# Designing a Two-Helix Minibinder Against a Hydrogenase Maturation Endopeptidase

The target is a HyaD/HybD family hydrogenase maturation endopeptidase from Sulfurovum; the sequence shown may be one domain of it. Enzymes of this family trim the hydrogenase large subunit as it matures. The binder is a 64-residue minibinder whose two helices are joined by a short loop.

Target sequence: MKTIVIGVGNTLFKDDGIGVYAASYLKNNYAFSPHLEILDGGTMGLNLIGYLQAYEQVVILDTLSIDDEPGKLYRIPGEAFHGLGAQRNTAHEVEIIQMLEAGALYGLKARVTILGIVPEDITSVSIGLSSALEKQFSSYLQLVLDEITALGIKPRRTKERSLQTVIAELMGSDHR

Starting binder sequence: DREEKRRLKYIIRRMTEALRDQAYRLQRAEREGSKNAEELREQLRRVIKVERELEELEKELDKQ

The predicted pose of the binder on its target:
Amino acid sequence: MKTIVIGVGNTLFKDDGIGVYAASYLKNNYAFSPHLEILDGGTMGLNLIGYLQAYEQVVILDTLSIDDEPGKLYRIPGEAFHGLGAQRNTAHEVEIIQMLEAGALYGLKARVTILGIVPEDITSVSIGLSSALEKQFSSYLQLVLDEITALGIKPRRTKERSLQTVIAELMGSDHR
Amino acid sequence: DREEKRRLKYIIRRMTEALRDQAYRLQRAEREGSKNAEELREQLRRVIKVERELEELEKELDKQ
Repeated sequence: MKTIVIGVGNTLFKDDGIGVYAASYLKNNYAFSPHLEILDGGTMGLNLIGYLQAYEQVVILDTLSIDDEPGKLYRIPGEAFHGLGAQRNTAHEVEIIQMLEAGALYGLKARVTILGIVPEDITSVSIGLSSALEKQFSSYLQLVLDEITALGIKPRRTKERSLQTVIAELMGSDHR
Repeated sequence: DREEKRRLKYIIRRMTEALRDQAYRLQRAEREGSKNAEELREQLRRVIKVERELEELEKELDKQ
């Protein structure tokens, strides 16, 4: 069963980068059996349709614009995600909603799950996470690993790179 | 099909609106003198380009 994990968000806007950081952290510290495709800093908009065509299971890592405590974790099936229109959705949340609707219109059958975390700050232009989300990173990562395991993919830790190291390397290699 | 075209136009319109909001936020962040100004500028260019492509797609659907 072909599976992809896509970390989305804008790493220039503090907590909005957490999906990208989690994807990159997994990519740099874990091996998966069978193979799991992981995309850190994934492209938004129309490109999501391509992933819905190419993969049977799509796991999206993102912040959630939900009125709840910063750091609160959610597992949302794709068919339920459009019901979270809280009127303050980020641009990439709107893109996800609209592309899931387009995928349904075209009869695409990929199973989509959104693994979300409530942010503290997505408006400051700053690299890295708020204190609230730094404290919750390991719990968020465990949510992602549990989903991967539930999909029949066994994670095995291969390295012990810190989140700070992962962020620094991601930003240092940046936009080539 | 006519219903399919209507739904596609709605999807395109919603995405265009989201991209316009994102462009506004990026432009504001750039003007406020962020140390990441070049990266913000590049993101803004990409967002504007995609917005224009979506507008053209909507126009093509209107011709049908």

The site has two parts. Target helices supply L46, A91, V94, E95, Q98, M99, E101, A102, L105 and Y106, a largely greasy surface broken by the acids E95 and E101 and the polar Q98. Target loops supply N10, L12, F13, I122, T123, V125 and I127, which are mostly hydrophobic.

All structures and binding outcomes here were computed from predicted interfaces; none has been measured. The starting binder had no placement on the target that could be trusted. In each round, changes were made to the best design so far, called the parent.

## Round 1: L8->V, N36->A and Q43->L

The variant carrying L8->V in helix 1, N36->A in the loop and Q43->L in helix 2 was predicted to engage the target less strongly than the parent did, so the parent stayed. Neither design had a reliable predicted pose, so there were no contacts from which to explain the drop.

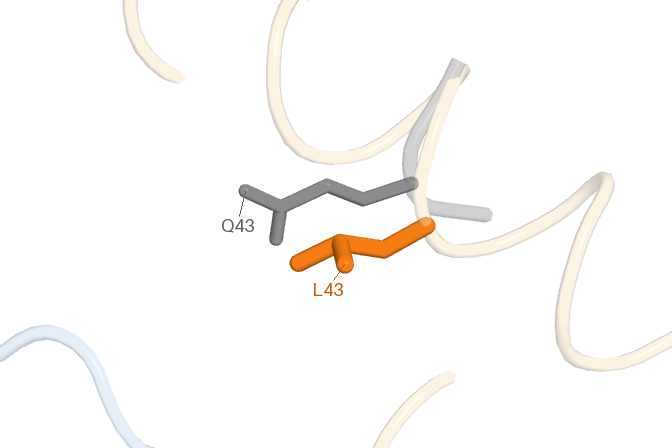
Q43->L, with the old side chain gray and the new one orange; no target residue (blue) is close enough to be drawn. These views use one predicted model apiece and draw its polar contacts as dashes; a bond that most other predictions lack is treated as absent in the text.

## Round 2: L54->V

With L54->V applied to helix 2 of the binder, binding was predicted to go up, and the variant became the parent. L54 had no dependable contact to compare. In the new model V54 rested against the target's L46, a match of two hydrophobic side chains that may have helped.

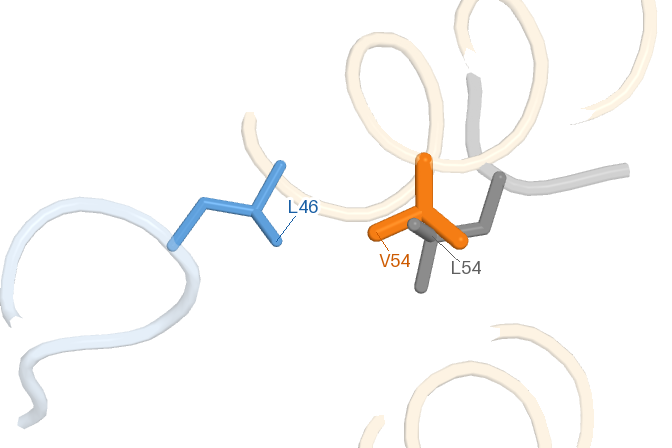
L54->V beside target residue L46.

## Round 3: M15->L and L19->Y

When M15->L and L19->Y were modeled together in helix 1, the complex was strongly stabilized, and both were carried forward. M15 had packed on the target's G45, E95, Q98 and M99; L15 packed on V94, E95 and Q98. L19 had only grazed E95, whereas Y19 packed on it and hydrogen-bonded to it. The binder's L40 also gained contact with F13. Tyrosine's hydroxyl probably suits an acidic neighbor, but the two changes were not separated.

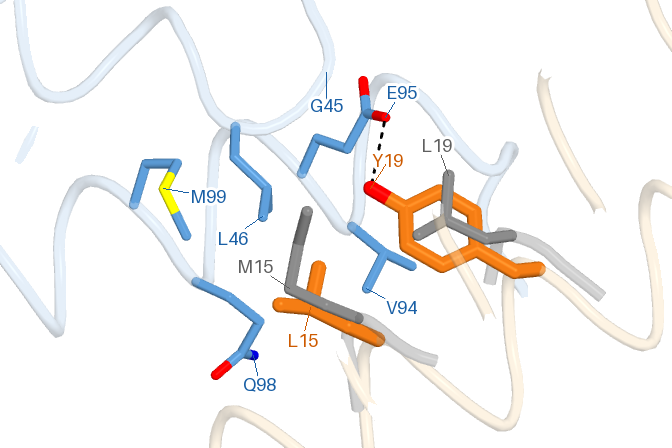
M15->L and L19->Y near target residues L46, V94, E95 and Q98.

## Round 4: E4->K

E4->K, near the start of helix 1: binding was predicted to hold about steady versus the parent, which was kept. E4 had packed on the target's L105, and K4 packed on neighboring Y106 instead. One contact seems to have been traded for another, despite the reversed charge.

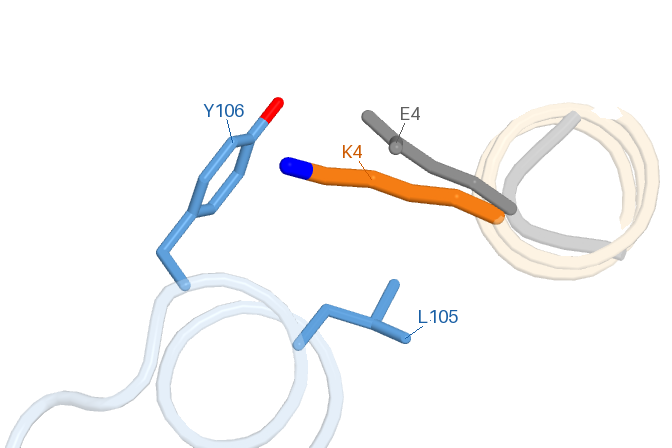
E4->K near target residues L105 and Y106.

## Round 5: R14->N and R46->Q

The binder carrying R14->N in helix 1 and R46->Q in helix 2 was predicted to outperform the parent, and it took the parent's place. Both R14 and N14 packed on the target's Q98, while position 46 had no steady target contact before or after. The contacts therefore do not explain the gain, nor show which change produced it.

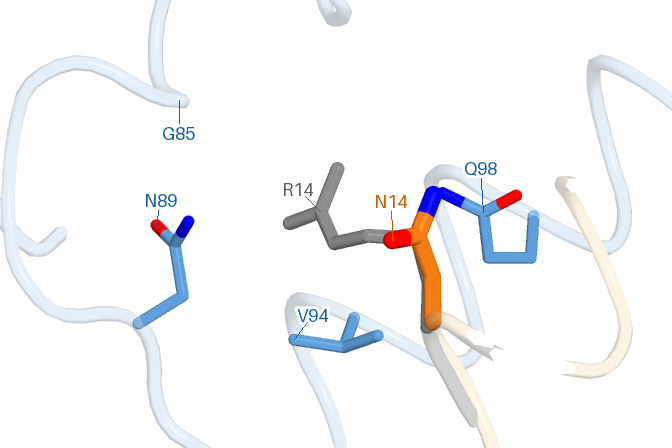
R14->N near target residues V94 and Q98.

## Round 6: I11->N and N14->V

In terms of binding the target, I11->N and N14->V, both in helix 1, presumably made the binder far inferior to the parent, which was retained. I11 had packed on the target's Q98, E101 and A102; N11 kept only Q98, adding a hydrogen bond to it. V14 made just faint contact with V94 and Q98, where N14 had packed on Q98. Contacts from R7 and L8 to L105, and from L8 to Y106, also vanished. The likely cost was lost hydrophobic packing, though the changes came as a pair.

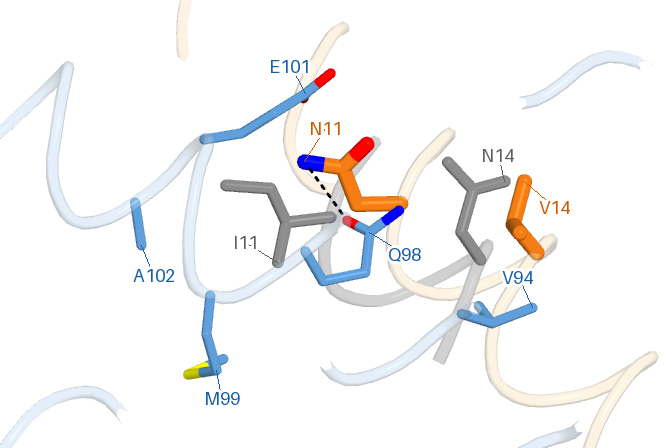
I11->N and N14->V near target residues Q98, E101 and A102.

## Round 7: I12->A

The I12->A variant was predicted to engage the target far less strongly than the parent did, and it was set aside. I12, in helix 1, had no steady target contact, yet its replacement left the binder without a credible predicted pose. A plausible inference is that this large hydrophobic side chain supports the binder's own fold, which the much smaller alanine would do less well.

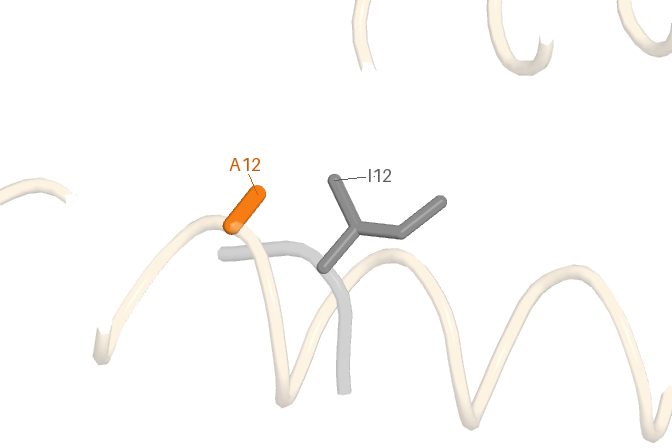
I12->A, with the variant laid onto the earlier design's pose; no target residue is close enough to be drawn.

## Round 8: R7->E, I11->L and Y19->F

With R7->E, I11->L and Y19->F applied together to helix 1, binding was predicted to go down sharply, and the parent stood. R7 had formed a salt bridge with the target's E101 and packed on L105; E7 only brushed L105. L11 kept all of I11's contacts. F19 still packed on E95 and added L46, but lost the hydrogen bond to E95. Placing an acid near E101 probably hurt, though the three effects cannot be divided.

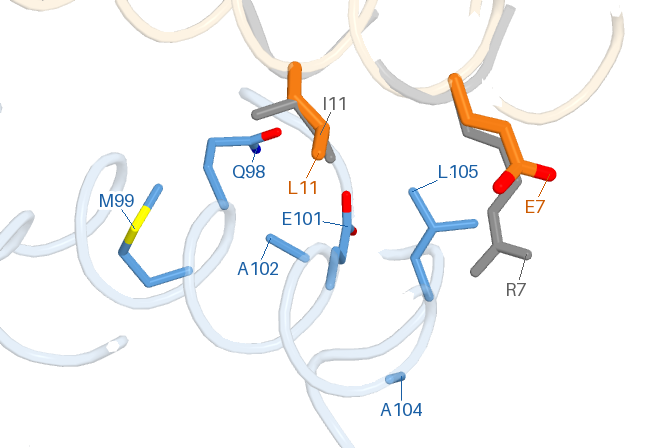
I11->L and R7->E near target residues Q98, E101, A102 and L105.

## Round 9: Y10->R, N36->F and E55->Q

When Y10->R in helix 1, N36->F in the loop and E55->Q in helix 2 were modeled together, the complex was stabilized, and all three were carried forward. N36 had packed only on the target's L12; F36 packed on L12, V125 and I127. Position 10 touched Q98 only faintly either way, and position 55 had no steady contact. N14 also gained a hydrogen bond to Q98. The larger aromatic at 36 is the most visible improvement, but the credit remains shared.

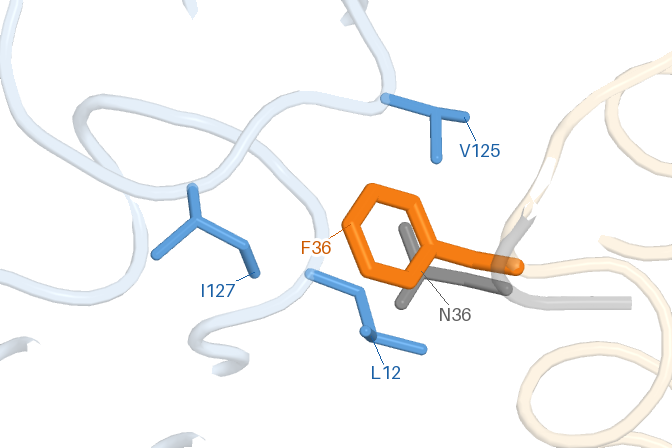
N36->F near target residues L12, V125 and I127.

## Round 10: Q22->E and V50->F

Q22->E in helix 1 with V50->F in helix 2: binding was predicted to hold roughly steady versus the parent, which was kept. Both Q22 and E22 packed on the target's A91. V50 had scarcely met L46, while F50 packed on T43, M44 and G45. Binder residues V54 and L57 gained contact with L46, but L15 lost it, and L40 lost V125. The gains and losses may have offset each other.

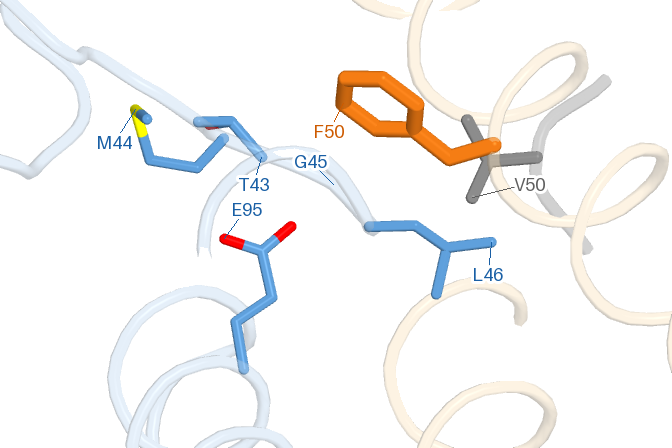
V50->F near target residues T43, M44, G45 and L46.

## Round 11: Q22->E and G33->N

The binder carrying Q22->E in helix 1 and G33->N in the loop was predicted to underperform the parent by a wide margin, and the parent stayed. Q22 had packed on the target's A91; G33 had no steady contact. The variant had no trustworthy predicted pose. Q22->E had been tolerated alongside V50->F, so suspicion falls on G33->N, without proof from this pair.

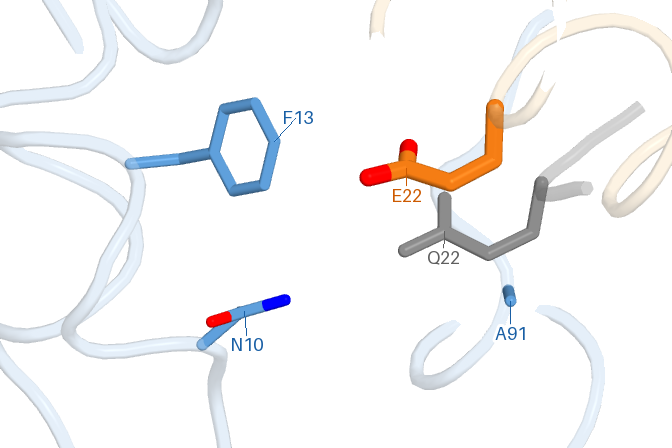
Q22->E, with the variant laid onto the earlier design's pose, near target residues F13 and A91.

## Round 12: V50->F

In terms of binding the target, V50->F alone presumably made the binder about on par with the parent, which was not replaced. F50 packed on the target's M44 and G45, where V50 had only skimmed L46. Q46 gained a hydrogen bond to T43 and V54 gained packing on L46, while L15 again lost L46 and L40 again lost V125. Extra aromatic surface here seems to have redistributed contacts without a net benefit.

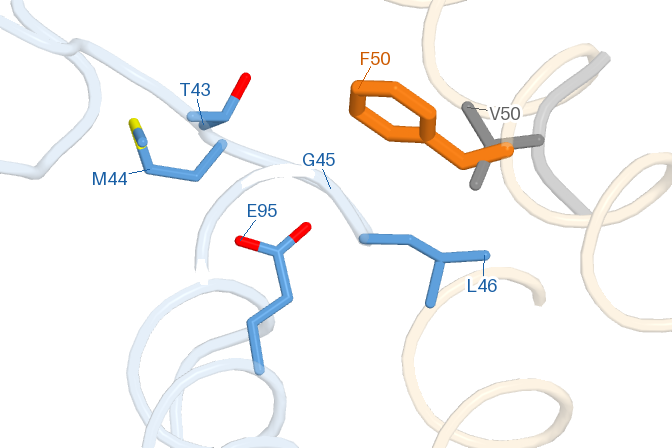
V50->F near target residues M44, G45 and L46.

## Round 13: G33->N

The G33->N variant was predicted to engage the target far less strongly than the parent did, so the parent remained. With no other change present, the loss belongs to this one. G33 had no steady target contact, but the variant's predicted pose could not be relied on. Glycine allows backbone shapes that other residues disfavor, so the loop between the helices may depend on it.

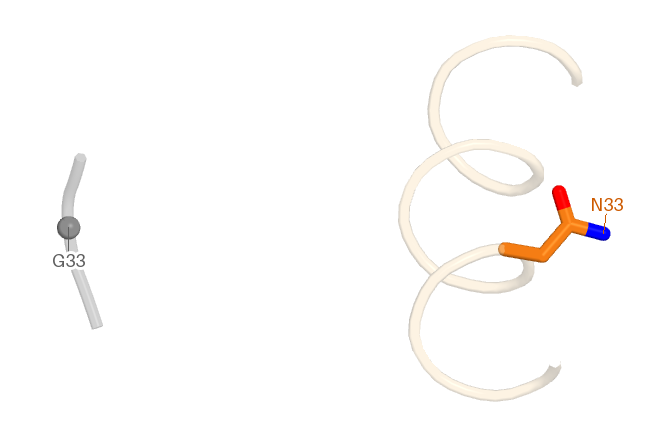
G33->N, with the variant laid onto the earlier design's pose; no target residue is close enough to be drawn.

## Round 14: L15->I and E39->M

With L15->I in helix 1 and E39->M in helix 2, binding was predicted to fall steeply, and neither was kept. L15 had packed on the target's L46, E95 and Q98; I15 retained only Q98. Position 39 packed on L12 with either side chain. The lost contacts point to position 15, where isoleucine's different shape may fit less well, but the pair was not separated.

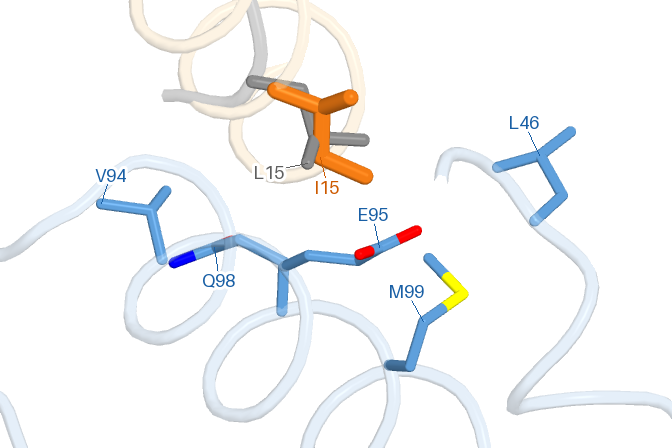
L15->I near target residues L46, E95 and Q98.

## Round 15: I11->K and L40->Y

When I11->K in helix 1 and L40->Y in helix 2 were modeled, the complex was severely destabilized, and the parent was retained. I11 had packed on the target's Q98, E101 and A102, and L40 on L12, F13 and V125. The variant gave no dependable pose. Both changes put a polar group where a purely hydrophobic side chain had been, which may be why, though their shares are unknown.

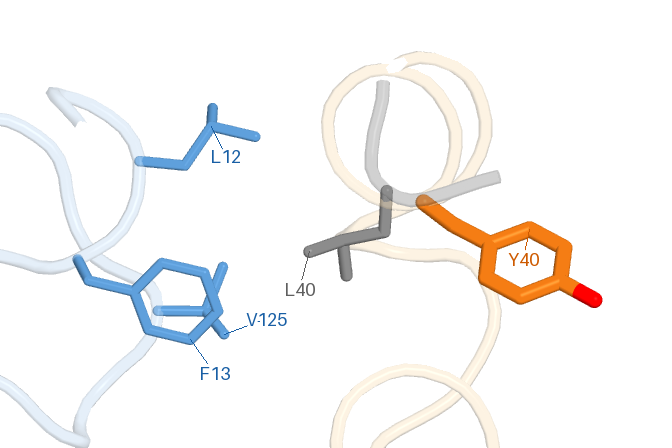
L40->Y, with the variant laid onto the earlier design's pose, near target residues L12, F13 and V125.

## Round 16: S34->P and Q43->S

S34->P in the loop with Q43->S in helix 2: binding was predicted to deteriorate greatly versus the parent, which stayed in place. S34 had only light contact with the target's V125, while Q43 packed on L12 and hydrogen-bonded to N10. The variant's pose was not credible. Serine is shorter than glutamine and may not reach as far, but rigid proline could equally have disturbed the loop.

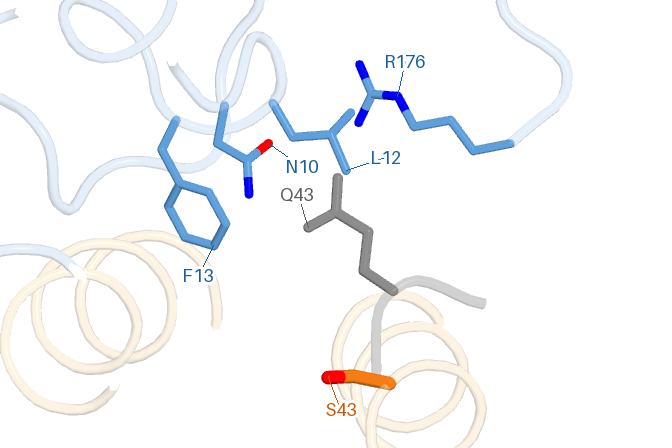
Q43->S, with the variant laid onto the earlier design's pose, near target residues N10, L12 and F13.

## Round 17: R25->F and Q43->S

The binder carrying R25->F in helix 1 and Q43->S in helix 2 was predicted to fall far short of the parent, and it was dropped. R25 had packed on the target's F13 and hydrogen-bonded to the backbone of I122; Q43 had its contacts with N10 and L12. Again no pose could be trusted. Phenylalanine cannot supply a side-chain hydrogen bond like arginine's, a likely part of the loss alongside Q43->S.

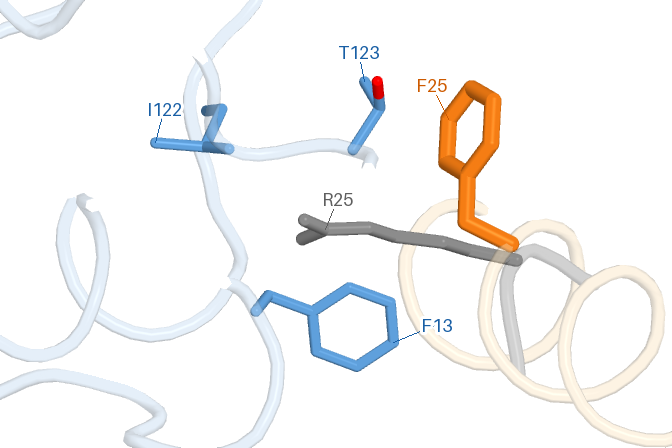
R25->F, with the variant laid onto the earlier design's pose, near target residues F13 and I122.

## Round 18: A18->M and E42->V

In terms of binding the target, A18->M in helix 1 and E42->V in helix 2 presumably made the binder inferior to the parent, which was kept. A18 had packed on the target's V94; M18 packed on A91, V94 and E95. Position 42 had no steady contact in either design, and L40 lost V125. More contact at position 18 did not bring better predicted binding; perhaps the bulkier methionine disturbed packing elsewhere.

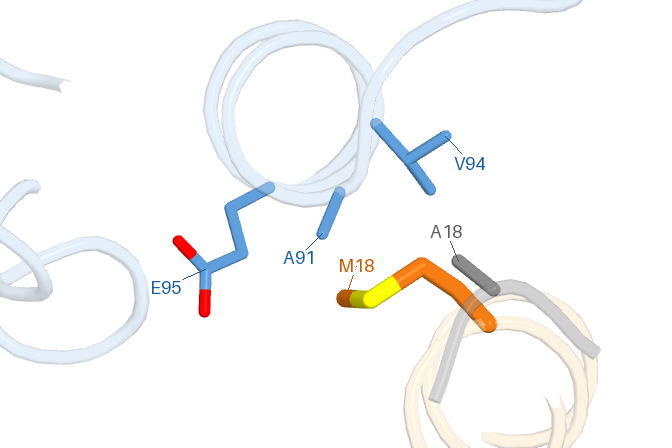
A18->M near target residues A91, V94 and E95.

## Round 19: I11->S and L15->M

The variant carrying I11->S and L15->M, both in helix 1, was predicted to engage the target far less strongly than the parent did, and the parent stood. The binder shifted on the target. I11 had packed on Q98, E101 and A102, but S11 kept only Q98. M15 gained V94 and lost L46. R7 lost L105, L8 lost Y106, and N14 lost its hydrogen bond to Q98. Small, polar serine probably weakened the hydrophobic packing, though L15->M may have contributed.

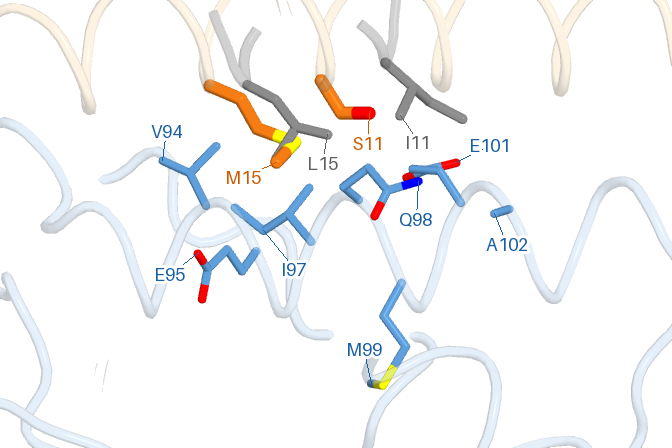
L15->M and I11->S near target residues V94, E95, Q98, E101 and A102.

## The best design

The best design overall was the parent established in Round 9. It combines L54->V, M15->L, L19->Y, R14->N, R46->Q, Y10->R, N36->F and E55->Q. It was predicted to bind far better than the starting binder, with a confidently modeled interface.

Final binder sequence: DREEKRRLKRIIRNLTEAYRDQAYRLQRAEREGSKFAEELREQLRQVIKVEREVQELEKELDKQ

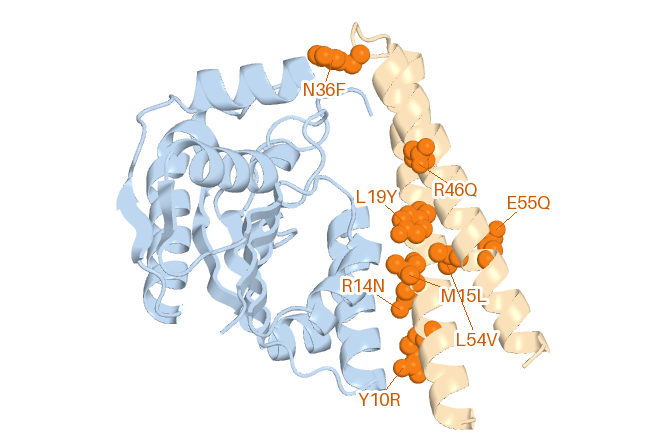
The whole final complex, with the target pale blue, the binder pale orange and the side chains that differ from the start shown as orange spheres.

## What this target wants from a binder

Helix 1 carries most of the predicted interface. Against the target's helices, the predictions favor hydrophobic side chains at L8, I11 and L15. Asparagine, lysine and serine at 11 all appeared in much weaker variants, as did isoleucine and methionine at 15, though always with other changes. Leucine at 11 kept the contacts, so its own effect is unresolved. N14 suits polar Q98, and small A18 fits against V94.

Charge and polarity matter at the edges of this patch. The predictions favor a basic R7 facing E101 and a tyrosine at 19 that can hydrogen-bond to E95. An acid at 7 looks unwise. Position 4 tolerated either charge.

Against the target's loops, the favored features are a large aromatic at 36 beside L12, V125 and I127, a leucine at 40 beside L12, F13 and V125, arginine at 25 for F13 and the I122 backbone, and glutamine at 43 for N10 and L12. Serine at 43 failed in prediction twice, each time with a partner change.

Finally, some residues matter without touching the target. Changing I12 or G33 alone was enough to cost the predicted pose, so both are best left intact. Added contact is not a reliable guide by itself: phenylalanine at 50 gained neighbors without a predicted benefit, and methionine at 18 did so in a variant predicted to be worse.